User: This site poses a mixed chemical problem: an exposed phenylalanine sits on a loop among glycines and polar residues, with valines to one side and both arginines and acids close by. A binder has to cover the greasy part without leaving charges unpaired. The target is an EfeO-type cupredoxin-like domain-containing protein from Actinomycetota, and the binder is an antibody Fv.
Target sequence: MRSKTAIRKPVGSIGAVVATALLAGACGGGSGSSSVAVEPEDGVLRIVADDTHDFDADAYVVSAGELRVDYVQSGFQNHTLVIEGIEDQMRLEVENGGRDSGTVTLQPGRYIIYCDVAGHRDGGMEARLLVE
Starting HC and LC: VH: QVQLQQSGPELVRPGVSVKISCKGSGHTFDVYVMHWVRQSHVKSLEWIGVIFVEFDKINYNQRFKGKATMTVDKSSSTAYLELARLTSEDSAIYYCSRLEYYGLEKVQYWGQGTTLTVSS VL: DIMLTQSPLSLPVSLGDQASISCRSSQGLLLSDGNTYLEWYLQKPGQSPKLLIYKVSNRYSGVPDRFSGSGSGTDFILKISRVEAEDLGVYYCFQINPDSLTFGGGTKLEIK

A model of the two together, with the target as the first chain:
């Protein structure tokens, strides 16, 4: 299982670690090559899957409180999205070019999001969710 | 309610190109998945390709690479299929279709079809 | 490409008969997500194809329960328990693999 590189926030910035937001579905076979955290736009965190065992980023950064999540499949296979330790609070599921949405209320902290389809997390389908 | 309206029939000579349009209406989505499919008397239904519009991601059937070019004009909600170097074997009815999921619900929308006749 | 072979090519029936249509793939269709994306479409004369069944056995919204899909691996079947006049047309199986999306050759359901 591969872990993705954490991103250090700049001093004096409000948790933003985005010099370049990459929405590309480039396979993170070099998952260590993606060091940019993704942030919400218009209050919605968008997370993208494809036909690999990976998310579109290694890390996501959000504010504490209520979080709206849009989960989008840019390919065909089934994937889920859950948060470790609170899987019962939100489970999103996508396949075949589809999308799903949900909300979850988060305290500040470091969380892990992952796909719970058998074998997918072990194949690299997890990322950090940093709540500030 | 989504509707897909395709351009009218085409009668062309071999060797030219044609561009078929598929205009969406009833929804203002600029985020969708569009398939193109053709149907000939000889080959029946053939999948041509898919475009994931939100991502500008295109997957072609290998047999149609170099023959077909799919594009989308998001401002007019119109998808296009361009077919090059036409031969009589390209004579078919061409369909656009949205085939995707919203949550757990599969949805489908089909254009009415565009008949292409390539005659020598 | 993944080939889908349908049989029979033509299936004459009387109204009220049970009908069975076979779709056989050149390779297994189970994907690493645990799903098989095998679909069935009906095309009536002069109309676009319409989805009946997806993921082997799930009926699309509004499809009557006299339609059922089954199968696994390489062998799939569509059954119609009591054929009605509105069921006549050409049936196609379709499979989705990220590297290959293909239709079967079709089975024409027609009156004897």
How does the starting Fv meet this surface?

Model: All structures and binding effects discussed here are computed predictions, not measurements. Numbering is sequential along each chain. In the starting model, HC F52 covers target F76 and its neighbors S74, G75 and G97, while HC F55 lies over R46, V48, V72 and S74. HC E54 forms salt bridges with R46 and R99. On the other chain, LC I96 and L101 also cover F76, LC D33 bonds to Q77 and N78, and LC K55 pairs with E95.

User: Take that Fv as the parent. What happens with HC F55L/G103L plus LC L101F?

Model: Computed binding goes down sharply, so the parent stays. In CDR-H2, F55 touches R46, V48, V72 and S74; L55 keeps only V48 and S74. In CDR-H3, G103 grazes R99, whereas L103 has no steady contact. LC F101 still covers F76, as L101 does. Leucine's smaller, non-aromatic side chain probably covers the valine patch less fully, but three changes arrive together and none can take the blame alone.

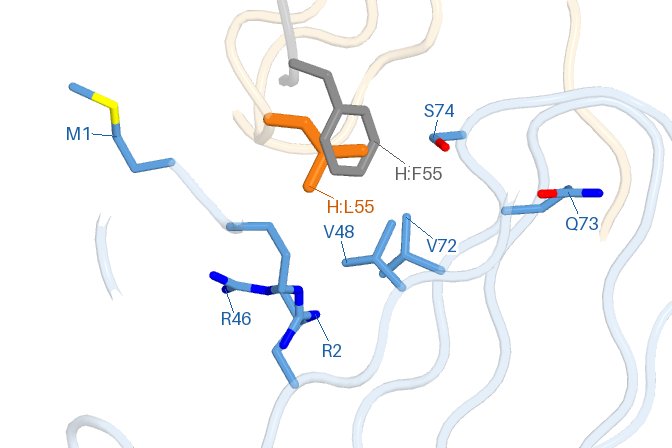
HC F55L near target R46, V48, V72 and S74, with the old side chain gray, the new one orange and the target's residues blue. The close-ups each come from a single predicted structure, whose polar contacts are dashed; some don't hold up in repeat predictions, and the text doesn't count them.

User: And HC V31N/Y101F, on the same parent?

Model: This variant is superior by the score and becomes the new parent. V31, in CDR-H1, only brushes R99; N31 hydrogen-bonds to it and rests against it. In CDR-H3, Y101 hydrogen-bonds to E95 and touches E95 and N96. F101 has no hydroxyl, so it loses that bond but keeps both contacts. The gain at R99 may outweigh the loss at E95, though the two changes are not separated.

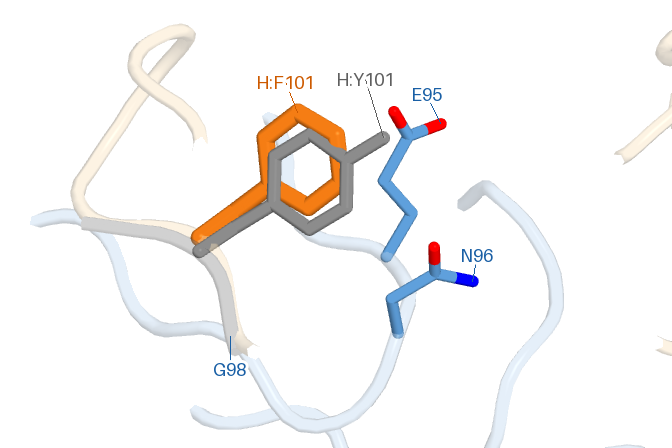
HC Y101F beside target E95, N96 and G98.

User: Now two aromatics in CDR-H2: HC F52V/F55Y.

Model: The calculation strongly disfavors it, and the parent is kept. F52 covers S74, G75, F76 and G97, and F55 covers R46, V48, V72 and S74. With V52 and Y55, the model finds no placement it can trust, so the new contacts cannot be read. Valine is much smaller than phenylalanine and may leave the F76 loop poorly covered, but Y55 could be equally responsible.

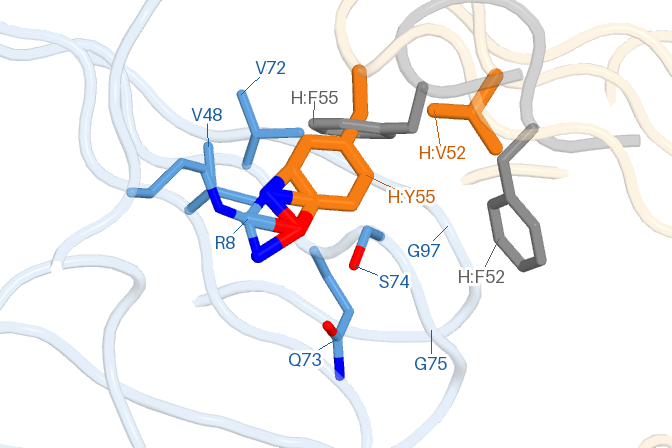
HC F52V and F55Y near target V48, V72, S74, G75 and G97.

User: What about HC K57R with LC P98K?

Model: The modelled interface deteriorates badly, and the parent stays. R57 keeps the hydrogen bond that K57's side chain makes to the backbone of S74. In CDR-L3, P98 sits against D51, while K98 merely grazes D51 and F76. Elsewhere, HC F55 loses R46 and the backbone of LC D33 loses its bond to Q77. An opposite charge near D51 brings no salt bridge, and these modest shifts don't fully explain so large a drop.

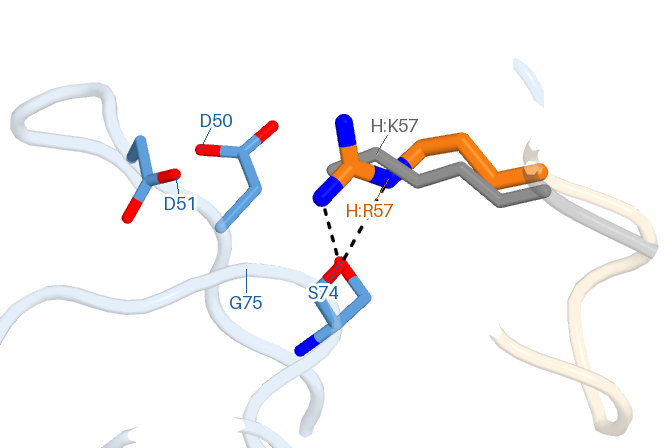
HC K57R near target D50, D51, S74 and G75.

User: Next, HC L99I/F101N, both in CDR-H3.

Model: Computed binding goes up, and this variant replaces the parent. I99 only skims N96, just as L99 does. F101 touches E95 and N96; N101 keeps both contacts and adds a side-chain hydrogen bond to N96, plus a bond between the two backbones. HC F55 loses its contact with R46. The likely reason for the gain is that a polar amide suits polar N96 better than a phenyl ring does.

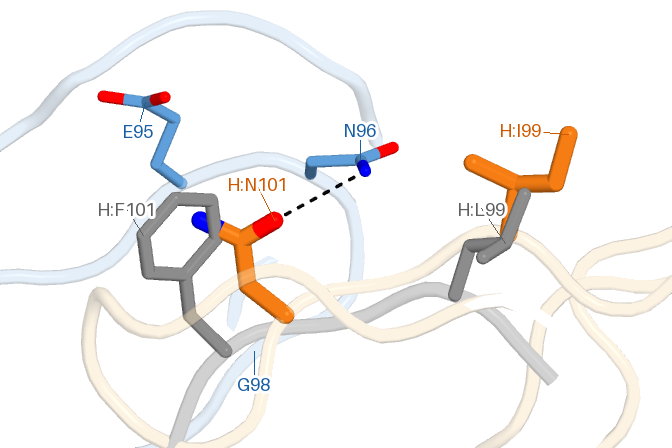
HC L99I and F101N beside target E95, N96 and G98.

User: Does a large aromatic work there after all? Try HC N101Y with LC L31F.

Model: It is inferior by the score, so N101 and L31 remain. Y101 still touches E95 and N96 but gives up both hydrogen bonds to N96, and its backbone now bonds to R99's. LC F31 stays against Q77, as L31 does. LC N35 and Y37 gain bonds to E95, while HC H35 loses F76 and LC S32 loses its side-chain bonds to H53 and Q77. Tyrosine's bulk seems a poor substitute for asparagine's polar pairing, though L31F may contribute.

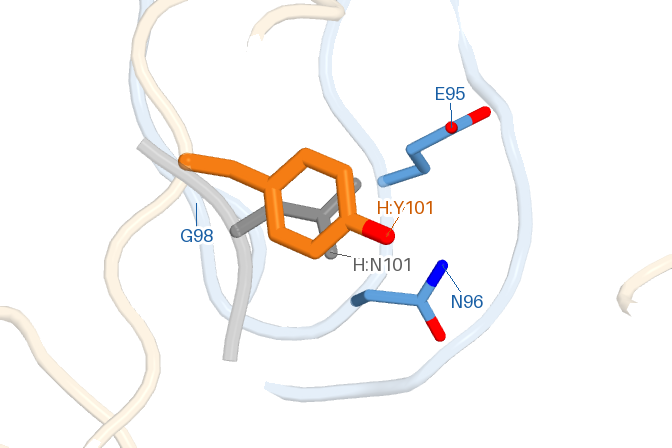
HC N101Y beside target E95, N96 and G98.

User: Two light-chain changes now: LC Y37R/P98I.

Model: The score is essentially level, and the parent is retained. Y37, in CDR-L1, touches Q77 and E95 and hydrogen-bonds to the backbone of N78. R37 instead bonds to the backbone of F76 and forms a salt bridge with E95. P98 lies against D51 and F76; I98 meets D51 and Q77. LC K55 loses its packing against E95, while HC D30 gains a salt bridge with R99. Arginine's charge match with E95 may offset the tyrosine contacts it gives up.

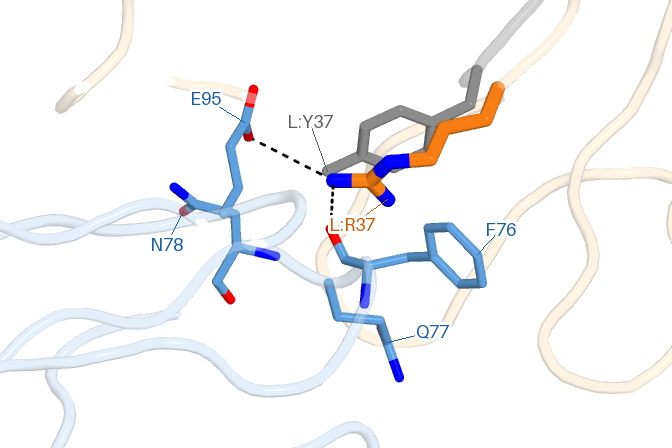
LC Y37R near target F76, Q77, N78 and E95.

User: How does HC F52Y/E54D with LC D33G fare?

Model: It is disfavored by the calculation, and the parent holds. Y52 keeps S74 and G75 but loses F76 and G97. E54 bridges R46 and R99; D54, with a shorter side chain, reaches neither steadily. D33's side chain bonds to the backbone of N78 and its backbone to Q77. G33 has no side chain to offer and makes only a backbone bond with A118. The lost charge pairing probably hurts, but all three positions lose contacts.

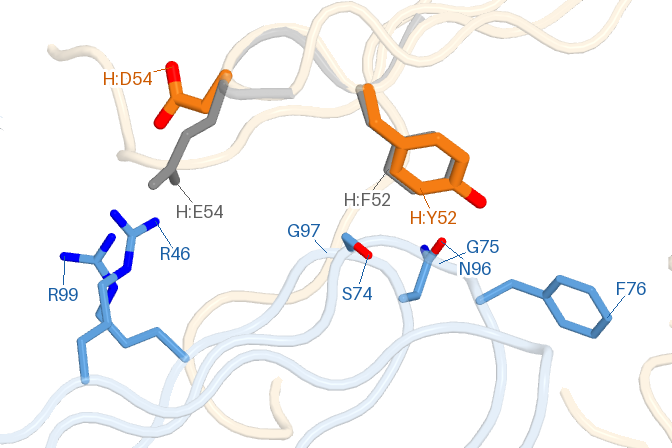
HC F52Y and E54D near target R46, S74, G75, F76, G97 and R99.

User: F52Y again, in other company: HC F52Y/G103L plus LC Y37H.

Model: Computed binding falls steeply; the parent is unchanged. Y52 holds S74, G75 and G97 but again misses F76. L103 loses the backbone bond that G103 makes with R99. H37 moves onto F76, giving up Q77, E95 and the bond to N78. HC H35 and LC L101 also come off F76. Tyrosine's polar hydroxyl may suit this greasy spot less well than plain phenylalanine, though the other changes also cost contacts.

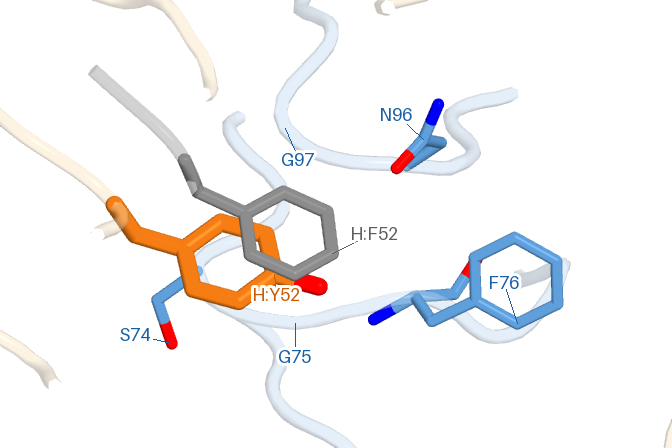
HC F52Y near target S74, G75, F76 and G97.

User: Could a positive charge exploit E95? Consider HC N101K with LC I96T.

Model: The modelled interface is much worse, so the parent stays. K101 does form a salt bridge with E95, but it loses N96 entirely. In CDR-L3, I96 covers F76, while T96 has no steady contact. HC H35 also leaves F76, and LC L31 leaves Q77. Threonine is more polar than isoleucine and probably a weaker partner for F76; how much each change costs remains unknown.

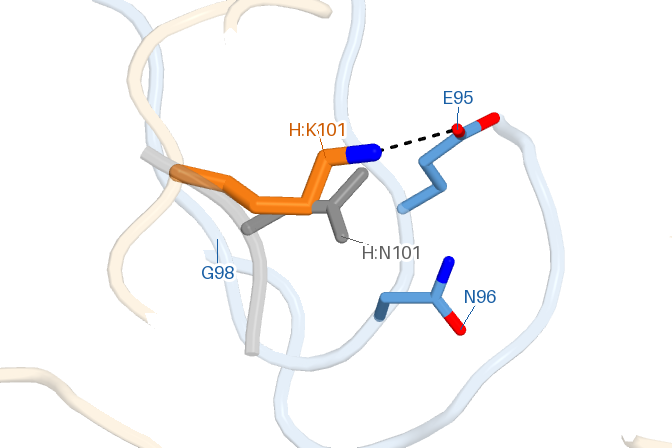
HC N101K beside target E95, N96 and G98.

User: And HC F55L with LC D33S?

Model: It ranks far below the parent, which is kept. F55 now covers V48, V72 and S74; L55 retains V72 and S74 only. S33 loses D33's bonds and contacts at Q77 and N78, just skimming V117 and H120. HC K57 gains contact with S74 and LC Y37 a bond to E95, evidently without compensating. Serine is shorter and uncharged, which may be why it cannot replace D33, but F55L is also in play.

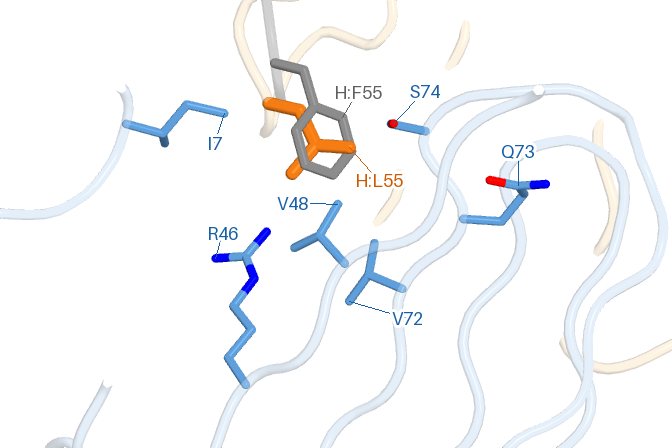
HC F55L near target V48, V72 and S74.

User: Would keeping the negative charge help? HC V33F with LC D33E.

Model: No, computed binding again drops by a large margin, and the parent remains. E33 has aspartate's charge but a longer side chain, and it loses Q77 and N78 without finding a steady partner. HC F33 gains ground, moving from a light touch on N96 and G97 to firm contact with F76, N96 and G97. LC S32 loses its bonds to H53 and Q77. Side-chain length seems to matter at LC 33 as well as charge, although V33F could also disturb the fit.

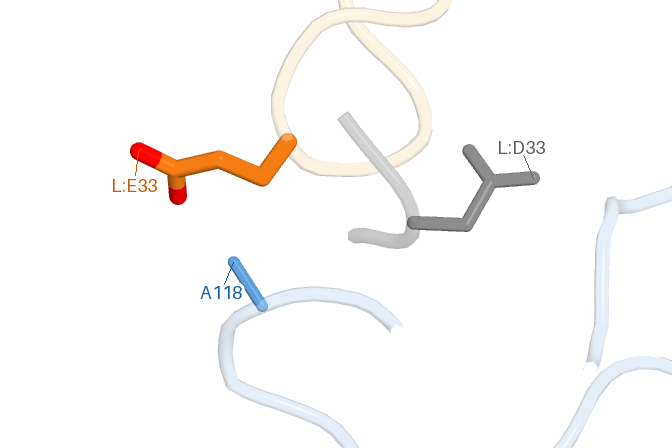
LC D33E near target A118, with the old binder laid onto the new pose.

User: Three heavy-chain changes: HC N31V/E54L/G103S.

Model: This variant is favored by the calculation and becomes the parent. V31 rests against R99, replacing N31's bond to the backbone of G97. L54 gives up the salt bridges to R46 and R99 and only skims R46 and V72. S103 keeps the backbone bond with R99 and adds a hydrogen bond to D100. HC D30 now pairs with R99, and N101 trades its N96 contacts for a bond to the backbone of E95. D30's new salt bridge may partly cover for E54's, but no single change can be credited.

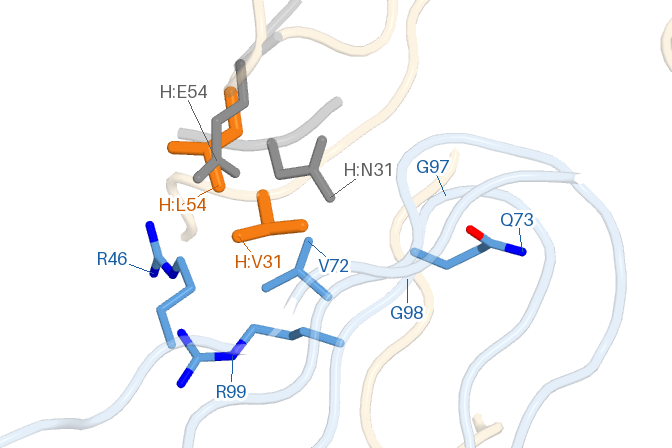
HC N31V and E54L near target R46, V72, G97 and R99.

User: From there, HC S103K/L104W?

Model: The score is lower, so S103 and L104 stay. K103 loses the bonds to R99 and D100 and just grazes R99. L104 touches E93, V94 and E95, whereas W104 has no steady contact. D30's salt bridge and N101's bonds to E95 and R99 also disappear. A positive lysine beside positive R99 is probably unwelcome, but the tryptophan's lost contacts may matter as much.

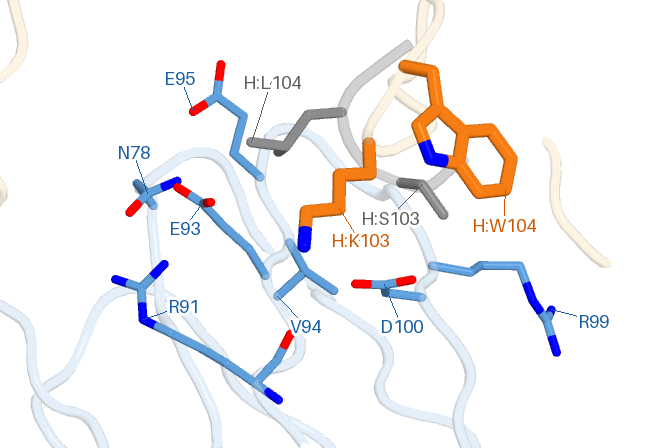
HC S103K and L104W near target E93, V94, E95, R99 and D100.

User: Finally, HC V50A/N101F?

Model: The modelled interface deteriorates, and the parent stands. V50 touches F76 from CDR-H2; A50 does not. F101 contacts E95 and N96 and keeps the backbone bond with R99, but loses N101's bond to the backbone of E95. D30 loses R99 and K57 loses its packing against S74. Alanine is probably too small to fill valine's place against F76, while N101F may add to the loss.

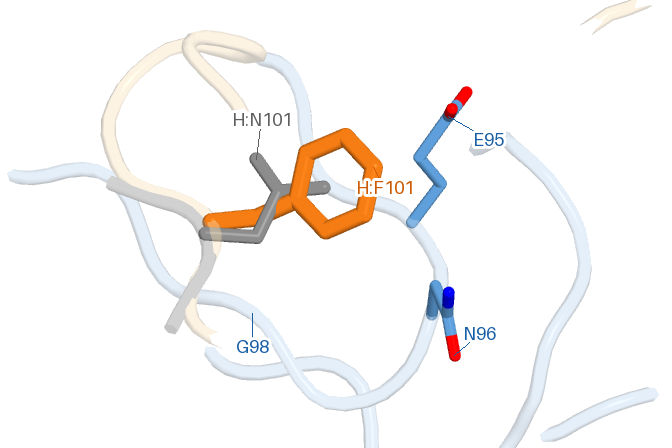
HC N101F beside target E95, N96 and G98.

User: Which design is best overall, then?

Model: The HC N31V/E54L/G103S variant is, and it is predicted to be far superior to the start. Relative to that start it carries HC E54L, L99I, Y101N and G103S; position 31 is back to valine, and LC is unchanged.
Final HC and LC: VH: QVQLQQSGPELVRPGVSVKISCKGSGHTFDVYVMHWVRQSHVKSLEWIGVIFVLFDKINYNQRFKGKATMTVDKSSSTAYLELARLTSEDSAIYYCSRIENYSLEKVQYWGQGTTLTVSS VL: DIMLTQSPLSLPVSLGDQASISCRSSQGLLLSDGNTYLEWYLQKPGQSPKLLIYKVSNRYSGVPDRFSGSGSGTDFILKISRVEAEDLGVYYCFQINPDSLTFGGGTKLEIK

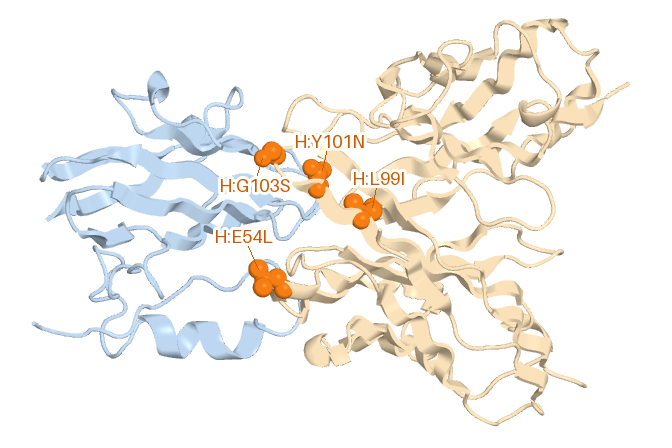
The whole final complex, with the target pale blue, the binder pale orange and the side chains that differ from the start as orange spheres.

User: What does this target want from a binder?

Model: The predictions favor a hydrophobic cover over F76, with HC F52 and V50 and LC I96 and L101 in place. They also favor phenylalanine at HC 55, over V48, V72 and S74. Every variant that replaces F52 or F55 scores lower, including those with tyrosine. LC D33 looks equally demanding: glycine, serine and glutamate all appear in losing variants and all lose Q77 and N78.

At HC 101, asparagine is the best supported choice; tyrosine, lysine and phenylalanine each feature in a setback when they replace it. At HC 103, small serine fits beside R99 and D100, while leucine and lysine are best avoided. Some positions are more forgiving: HC 31 accepts asparagine or valine in improved variants, HC E54 can give way to leucine in the right company, and LC Y37R/P98I costs nothing overall, though lysine at LC 98 appears in a large loss. Adding charge is no shortcut, since N101K gains a salt bridge in a variant that still falls far behind. Because every variant combines changes, these are leanings for each position, not isolated effects.